# Reading a nanobody interface, change by change

The target is the C-terminal region of a transcriptional repressor from Flavobacteriaceae: MVYPLYNDGNVYTILENTFLNSLKSFSLYEKKHGCPTNNLINEIGDHEKVYQRALKNIIEEWKTALIDLLERGKAENSIKKDISSTAVAVYLISSFEGIRGIRKLYDDDIVINDYLNGLSIYLKQLKH

The starting binder is a nanobody (VHH) of 112 residues: EVQLVESGGGLVQAGGSLRLSCVASGITIENQALAWYRQPPGNERDWVATIHKKKTYYADSVKGRFTVSRDNAKNTLYLQMNSLEPEDTATYYCWDYFPDIWGQGTLVTVSS

This is the structural model for those sequences.
Amino acid sequence: MVYPLYNDGNVYTILENTFLNSLKSFSLYEKKHGCPTNNLINEIGDHEKVYQRALKNIIEEWKTALIDLLERGKAENSIKKDISSTAVAVYLISSFEGIRGIRKLYDDDIVINDYLNGLSIYLKQLKH
Amino acid sequence: EVQLVESGGGLVQAGGSLRLSCVASGITIENQALAWYRQPPGNERDWVATIHKKKTYYADSVKGRFTVSRDNAKNTLYLQMNSLEPEDTATYYCWDYFPDIWGQGTLVTVSS
Repeated sequence: MVYPLYNDGNVYTILENTFLNSLKSFSLYEKKHGCPTNNLINEIGDHEKVYQRALKNIIEEWKTALIDLLERGKAENSIKKDISSTAVAVYLISSFEGIRGIRKLYDDDIVINDYLNGLSIYLKQLKH
Repeated sequence: EVQLVESGGGLVQAGGSLRLSCVASGITIENQALAWYRQPPGNERDWVATIHKKKTYYADSVKGRFTVSRDNAKNTLYLQMNSLEPEDTATYYCWDYFPDIWGQGTLVTVSS
């Protein structure tokens, strides 16, 4: 689940597991059930401002939760203090939404696995 | 494992009402961003309504006729559909924004 599940744990571990588990669950569901194709960031329901406003509010809550988690990591000396929590939060959200779109071009899970490897490399760069 | 299962679809006359249910398992829906979508026969899927925390959002085509809600104790999302029109005929899907999980759908047919 990407919405903030605060565990009492290392912030780096929480970040990694949250994104990893969400993408693994999503990939498994697609294999099992077949699902109408959907693009969360691209204009699905595209001319409806109410839909875009709903998504914005969801993204803003997610961004705030990530910033708070990253700031806790800095205070606990698990995350580098000289990084912008806002910039990292936006980057993480953007990368996740991006792979959800890109994966629709492929029939297998190779691109999702490559994304997860890249995400792991990125998150390691945040460690104190 | 996260699953969403819709139910409550069926045949209803124009002007009638119907309530759809979406039961979630493997996840607690209380703070989730959840939505209803519908796919009319032979057409693309259209957004219907979203609930996030205490806020609700509706497509213009259903505003005032449909109400989205949830029951946290039953872990269930609802769509109350009133004043149904033949144009509301579609398969209705519930959807969890994250981790991007769809239900299997429930068919609603509105006859004139």

Residues are numbered sequentially along each chain, not by an antibody scheme. Every structure and binding outcome here comes from computation, not measurement.

The site is mostly helical. At the start, the binder's framework and CDR2 cover the target's Val50, Tyr51, Ala54 and Ile58, with polar bonds to its Tyr51, Asn57 and Glu61. CDR3 reaches the target's Leu40, Trp62 and Phe96 and forms salt bridges with its Arg100 and Arg103. Each round modifies the incumbent, the best design up to that point, and is compared with it.

## Round 1

What does glutamine in place of Tyr58, in the binder's CDR2, do?

Prediction: Computed binding is essentially unchanged, and the starting design remains the incumbent.

Both side chains only graze the target's Val50. With so little contact, exchanging an aromatic ring for an amide probably leaves little to gain or lose.

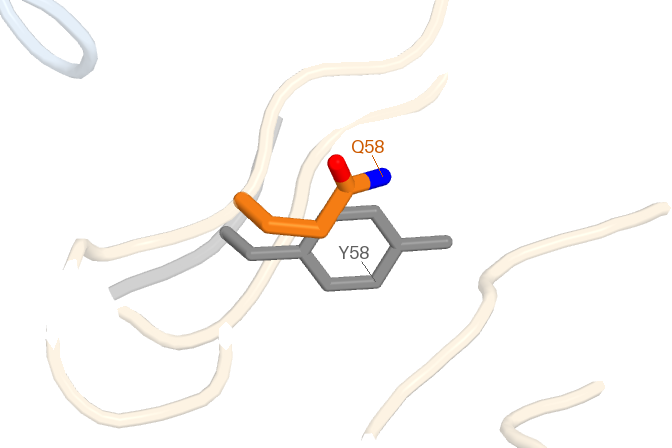
Glutamine in place of Tyr58, with the old side chain gray and the new one orange; target residues, blue in these close-ups, are too distant to be drawn here. The close-ups each come from a single predicted structure, whose polar contacts are dashed; a bond that most other predictions lack is treated as absent in the text.

## Round 2

How does the binder fare with asparagine in place of Gln32 in CDR1 and isoleucine in place of Thr50 in CDR2?

Prediction: It is a better predicted binder and becomes the incumbent.

Gln32 brushes the target's Met1 and Tyr3, while Asn32 finds no consistent partner. Thr50 rests against the target's Ala54, and Ile50 extends that contact to Tyr51. The binder's Tyr37 also meets the target's Leu40. A hydrocarbon side chain plausibly suits this nonpolar surface better than a hydroxyl does, but the pairing prevents crediting either change alone.

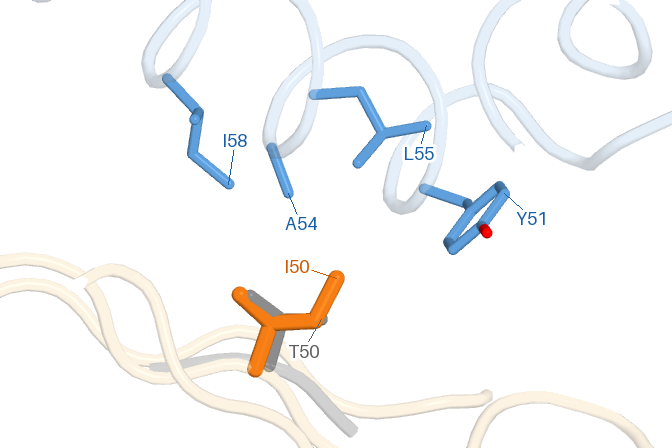
Isoleucine in place of Thr50, beside the target's Tyr51, Ala54, Leu55 and Ile58.

## Round 3

What follows from threonine in place of His52 in CDR2 and leucine in place of Trp95 in CDR3?

Prediction: The pair is computed to be favorable, and both changes join the incumbent.

His52 lies against the target's Ile58 and Glu61 and hydrogen-bonds to the latter. The smaller Thr52 bonds to both Asn57 and Glu61. Position 95 moves from the target's Leu40 to Pro36. The binder's Lys53 trades its salt bridge with the target's Glu61 for a backbone hydrogen bond and, along with the binder's Asn31, reaches the target's Tyr6. Smaller side chains may let the loops settle differently, though their separate contributions are unknown.

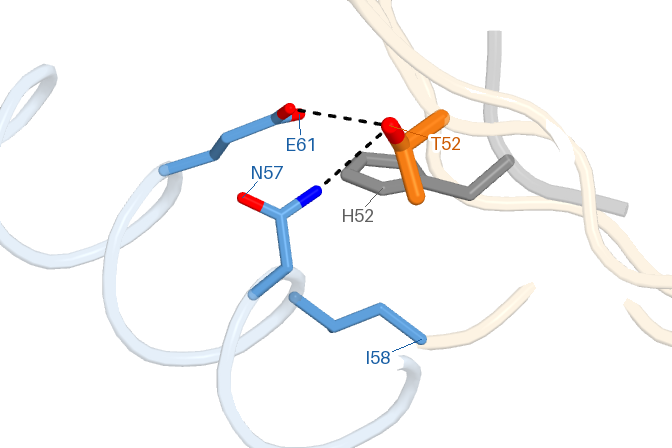
Threonine in place of His52, with the target's Asn57, Ile58 and Glu61.

## Round 4

What happens with alanine in place of Tyr57 in CDR2 and methionine in place of Pro99 in CDR3?

Prediction: The design performs about as well in silico, so the incumbent stays.

Tyr57 covers the target's Val50 and Ala54 and hydrogen-bonds to its Asn57, whereas alanine just skims Ala54. Met99 keeps proline's contact with the target's Ser22. New contacts, from the binder's Ile50 to the target's Ile58 and from the binder's Lys55 to the target's Asn57, may offset the missing ring.

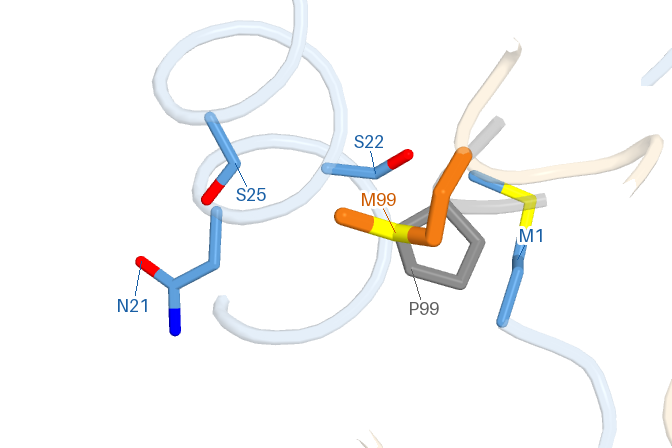
Methionine in place of Pro99, near the target's Met1, Asn21, Ser22 and Ser25.

## Round 5

What about tryptophan in place of the binder's Tyr57?

Prediction: There is no clear predicted gain or loss, and tyrosine is kept.

The larger ring spreads over the target's Arg53, Ala54 and Asn57 but gives up Val50 and the hydrogen bond. This looks like an even exchange of contacts along one helix.

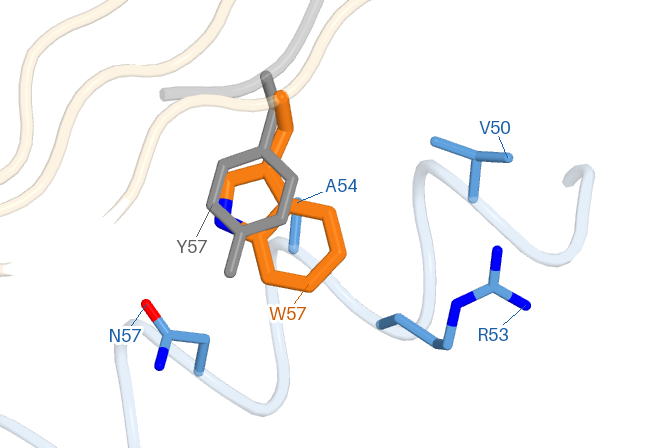
Tryptophan in place of Tyr57, alongside the target's Val50, Arg53, Ala54 and Asn57.

## Round 6

How does methionine in place of Asn32, in CDR1, compare?

Prediction: The change is computed to be neutral and is not carried forward.

In the current incumbent, Asn32 hydrogen-bonds to the backbone of the target's Tyr3. Methionine's side chain cannot make that bond and leans on Tyr3 instead. Apparently either kind of contact serves near the target's N-terminus.

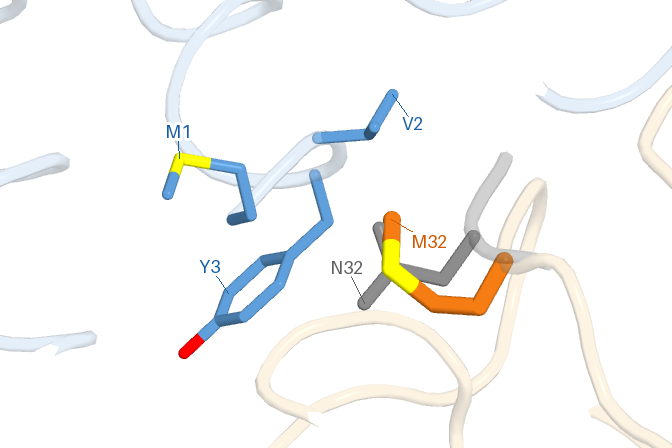
Methionine in place of Asn32, next to the target's Met1, Val2 and Tyr3.

## Round 7

What comes of methionine in place of Tyr58 in CDR2 and phenylalanine in place of Tyr97 in CDR3?

Prediction: The variant draws level with the incumbent in silico and does not replace it.

Position 58 again has only a glancing contact with the target's Val50. Phe97 retains tyrosine's contacts with the target's Pro36, Leu55 and Ile58, losing Thr37. The ring seems to do most of the work on this nonpolar surface.

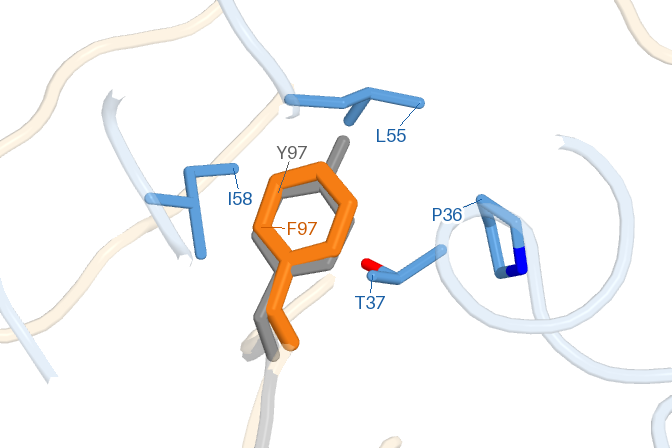
Phenylalanine in place of Tyr97, among the target's Pro36, Thr37, Leu55 and Ile58.

## Round 8

What is the effect of glycine in place of Asn31 in CDR1 and phenylalanine in place of Tyr57 in CDR2?

Prediction: Expected binding stays much the same, and neither change is adopted.

Glycine gives up asparagine's contact with the target's Tyr6 and merely brushes Val2. Phe57 lies along the target's Arg53, Ala54 and Asn57, with no hydroxyl for hydrogen bonding. Neither the Tyr6 contact nor that bond appears essential.

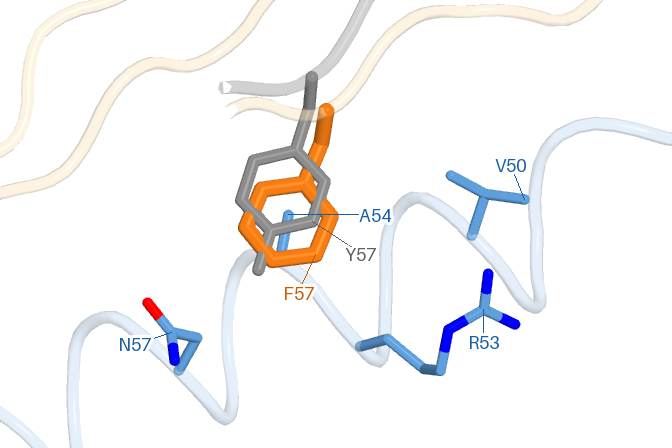
Phenylalanine in place of Tyr57, facing the target's Val50, Arg53, Ala54 and Asn57.

## Round 9

What if the binder's phenylalanine in place of Tyr57 comes with alanine in place of Asn32?

Prediction: This pair is expected neither to help nor to hurt, so the incumbent stands.

Phe57 sits as in the previous round. Ala32 loses the bond to the backbone of the target's Tyr3 and has no lasting contact to replace it. Two side-chain hydrogen bonds disappear without evident cost, perhaps because water can satisfy their partners equally well.

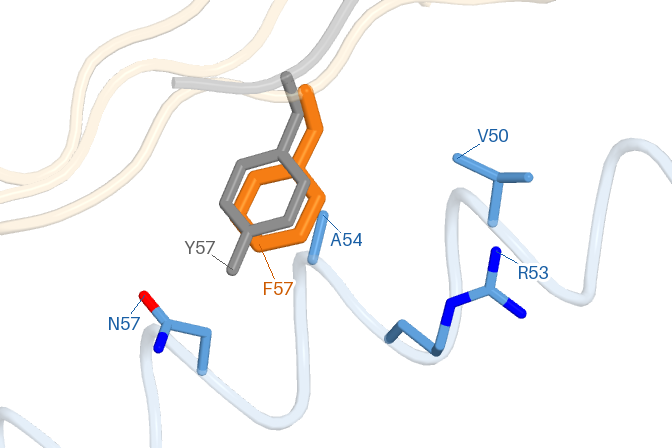
Phenylalanine in place of Tyr57, shown with the target's Val50, Arg53, Ala54 and Asn57.

## Round 10

How does CDR3 respond to leucine in place of Phe98 and phenylalanine in place of Pro99?

Prediction: Computed binding holds steady, and the incumbent is retained.

Phe98 contacts the target's Met1, Ile58, Trp62, Phe96 and Arg100, and bonds backbone to backbone with Met1. Leucine keeps Trp62 and Phe96 and otherwise shifts to Val2 and Ser22. Phe99 adds the target's Ser25 to proline's Ser22. The target's aromatic patch seems to accept an aliphatic partner too.

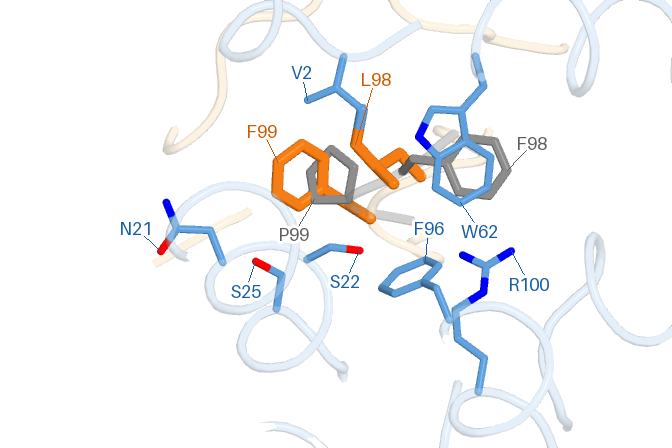
Leucine in place of Phe98 and phenylalanine in place of Pro99, with the target's Val2, Asn21, Ser22, Ser25, Trp62, Phe96 and Arg100.

## Round 11

And methionine in place of Phe98 with serine in place of Pro99, in the same loop?

Prediction: The result is a tie in silico, and both changes are set aside.

Met98 keeps only the target's Met1 and Trp62. Ser99 leaves the target's Ser22 and just grazes Phe26, which the binder's Asp100 now contacts. The contacts do not explain why this thinner packing costs so little.

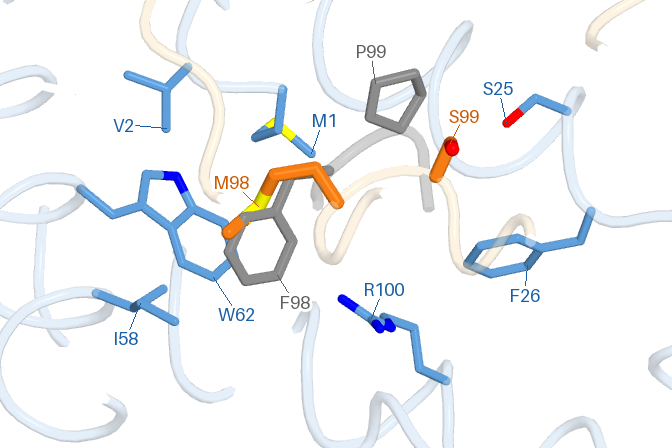
Methionine in place of Phe98 and serine in place of Pro99, with the target's Met1, Val2, Ser25, Phe26, Ile58, Trp62 and Arg100.

## Round 12

What does valine in place of the binder's Phe98 do on its own?

Prediction: It makes no appreciable difference to predicted binding, and phenylalanine stays.

Valine loses the target's Ile58 and Arg100 but still reaches Met1, Trp62 and Phe96. Every residue tried here is hydrophobic and touches Trp62, which suggests that this contact matters more than side-chain size.

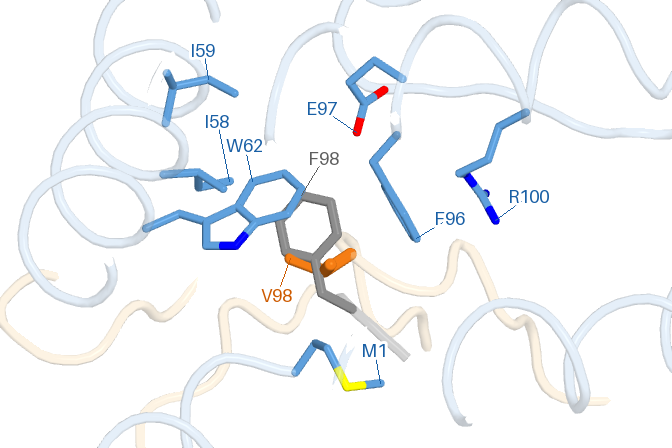
Valine in place of Phe98, near the target's Met1, Ile58, Ile59, Trp62, Phe96, Glu97 and Arg100.

## Round 13

What results from tryptophan in place of Ile101, in CDR3?

Prediction: The variant outperforms the incumbent in silico and takes its place.

Isoleucine only skims the target's Ser25, while tryptophan lies against Ser25, Phe26 and Tyr29. The broad indole probably buries aromatic surface that isoleucine cannot reach. Elsewhere, the binder's Glu1 gains a salt bridge with the target's Lys32, and the binder's Phe98 loses its backbone bond to the target's Met1 and its contact with Phe96. As a lone change, Trp101 earns the credit.

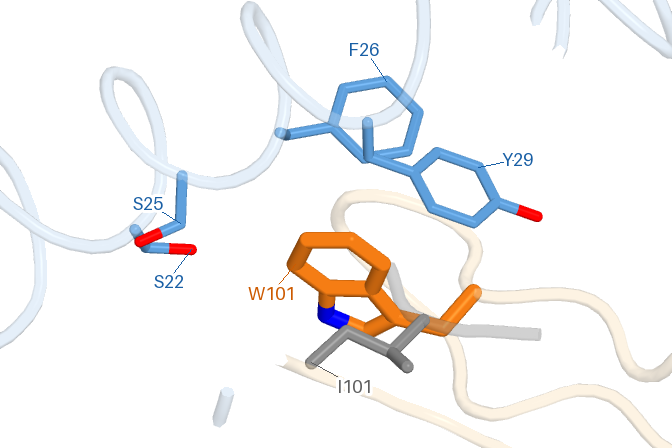
Tryptophan in place of Ile101, beside the target's Ser22, Ser25, Phe26 and Tyr29.

## Round 14

How does the design fare with serine in place of Glu30 in CDR1 and lysine in place of Tyr57 in CDR2?

Prediction: It is a much poorer predicted binder, and the incumbent stays.

In the incumbent, Glu30 rests on the target's Tyr3, and Tyr57 covers the target's Val50, Ala54 and Asn57. The variant cannot be placed reliably on the target, so its contacts are unknown. A charge beside nonpolar Val50 and Ala54 is a plausible cause, but Ser30 may contribute.

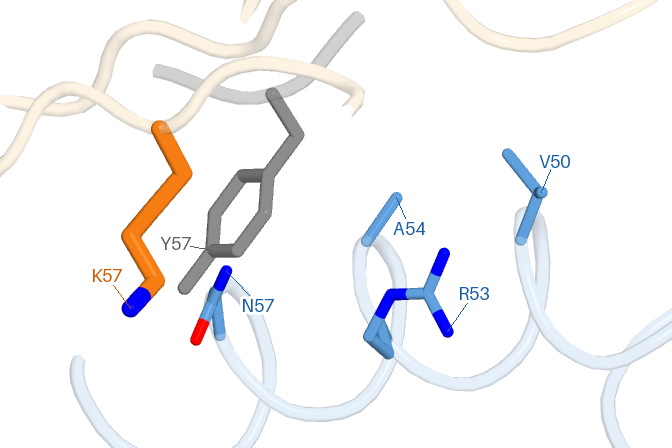
Lysine in place of Tyr57, with the target's Val50, Arg53, Ala54 and Asn57.

## Round 15

What does phenylalanine in place of the binder's Tyr97 do alone?

Prediction: The computed outcome is about even, and tyrosine remains.

Both rings contact the target's Leu40, Leu55 and Ile58. This isolated change supports the reading of round 7: among these aliphatic side chains, the hydroxyl seems dispensable.

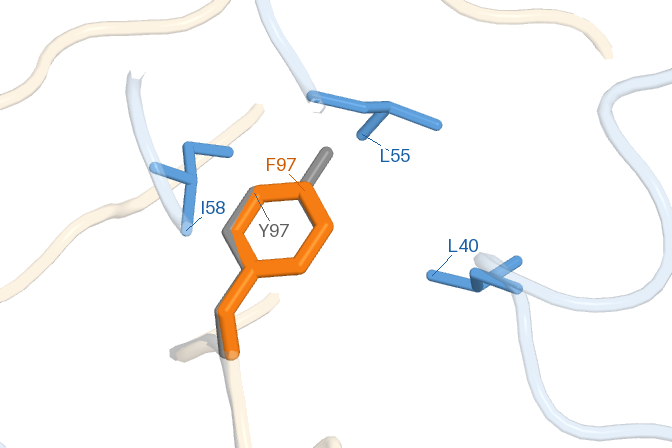
Phenylalanine in place of Tyr97, against the target's Leu40, Leu55 and Ile58.

## Round 16

What follows from glutamate in place of Thr28 in CDR1 and arginine in place of Lys53 in CDR2?

Prediction: The pair is neutral in silico and is not kept.

Glu28 touches the target's Tyr3, as threonine does. Arg53 loses lysine's hydrogen bond to the target's Tyr6 but still lies against it, and keeps the backbone bond to Glu61. That bond needs no particular side chain, which may help explain the tolerance.

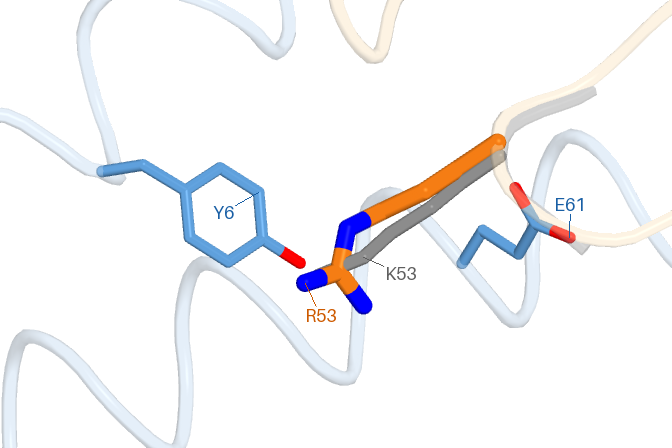
Arginine in place of Lys53, with the target's Tyr6 and Glu61.

## Round 17

What happens with threonine in place of Ile50 in CDR2 and isoleucine in place of Trp101 in CDR3?

Prediction: Restoring these starting residues brings a large predicted loss, so the incumbent holds.

Thr50 keeps the target's Ala54 and Ile58 but loses Tyr51. Ile101 lets go of the target's Phe26 and Tyr29 and only brushes Ser25. Round 13 suggests that removing tryptophan accounts for at least part of the loss, while the share due to position 50 is unresolved.

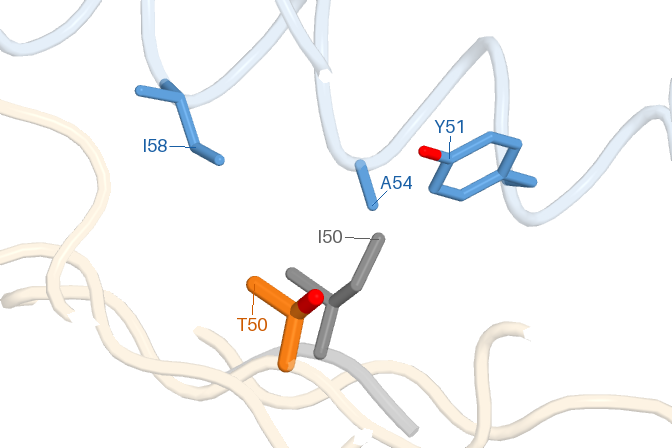
Threonine in place of Ile50, near the target's Tyr51, Ala54 and Ile58.

## Round 18

What about leucine in place of Ile50 and isoleucine in place of Tyr57, both in CDR2?

Prediction: The pair is computed to be strongly unfavorable and is dropped.

Leu50 loses the target's Tyr51, and Ile57 retains only Ala54. The binder's Thr52 and Lys53 also lose hydrogen bonds to the target's Asn57 and Tyr6, respectively. Since alanine is tolerated at position 57 in round 4, removing the ring is an insufficient explanation. The altered branching at either position may unsettle CDR2.

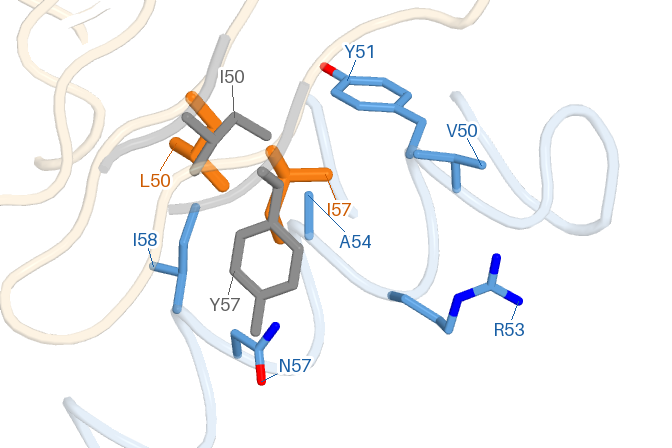
Isoleucine in place of Tyr57 and leucine in place of Ile50, with the target's Val50, Tyr51, Arg53, Ala54, Asn57 and Ile58.

## Round 19

What does aspartate in place of the binder's Tyr57 do?

Prediction: The variant underperforms by a wide margin in silico, and the incumbent stays.

Tyrosine covers and hydrogen-bonds to the target helix, but with aspartate no dependable binding arrangement emerges. This change stands alone, so the loss traces to position 57. Shedding water from a charged group beside the target's Val50 and Ala54 may be too costly. That fits the lysine result and the tolerance of alanine, phenylalanine and tryptophan, although those three are tested on an earlier incumbent.

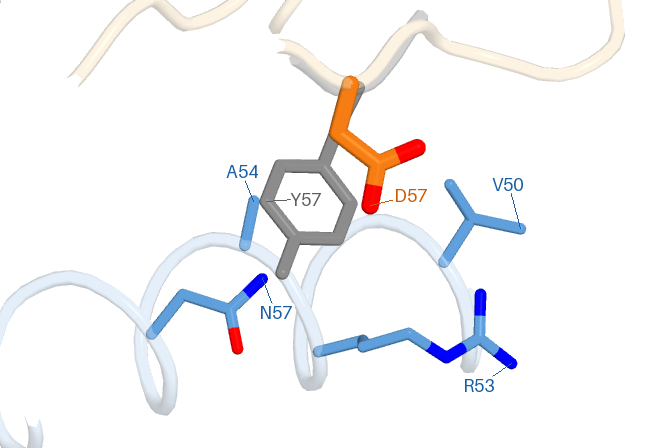
Aspartate in place of Tyr57, with the target's Val50, Arg53, Ala54 and Asn57.

## The resulting design

The best design overall comes from round 13 and carries Asn32, Ile50, Thr52, Leu95 and Trp101. It is a far better predicted binder than the start, and its interface is modelled with confidence.

Its sequence is: EVQLVESGGGLVQAGGSLRLSCVASGITIENNALAWYRQPPGNERDWVAIITKKKTYYADSVKGRFTVSRDNAKNTLYLQMNSLEPEDTATYYCLDYFPDWWGQGTLVTVSS

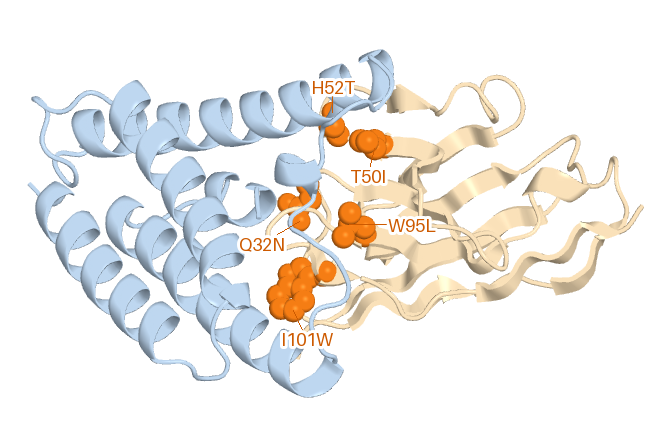
The whole final complex, with the target pale blue, the binder pale orange and side chains that differ from the start as orange spheres.

## What this target wants

The predictions favor covering nonpolar surface with well-fitted side chains. The clearest case is tryptophan at binder position 101, against the target's Phe26 and Tyr29. In CDR2 they favor Ile50, over the target's Tyr51, Ala54 and Ile58, and the small, polar Thr52, bonded to the target's Asn57 and Glu61. Neither is tested alone, nor are their companions Asn32 and Leu95.

Either tyrosine or phenylalanine serves at binder position 97, against the target's Leu40, Leu55 and Ile58. Position 98 accepts hydrophobic residues of several sizes near the target's Trp62. Binder positions 28, 31, 32, 53, 58 and 99 tolerate the replacements tried, with no predicted gain.

At binder position 57, the predictions favor an uncharged residue, with aromatic rings the best supported. They argue against aspartate there, probably against lysine, and against pairing Ile57 with Leu50. They also argue against shrinking Trp101 to isoleucine, especially alongside a return to Thr50.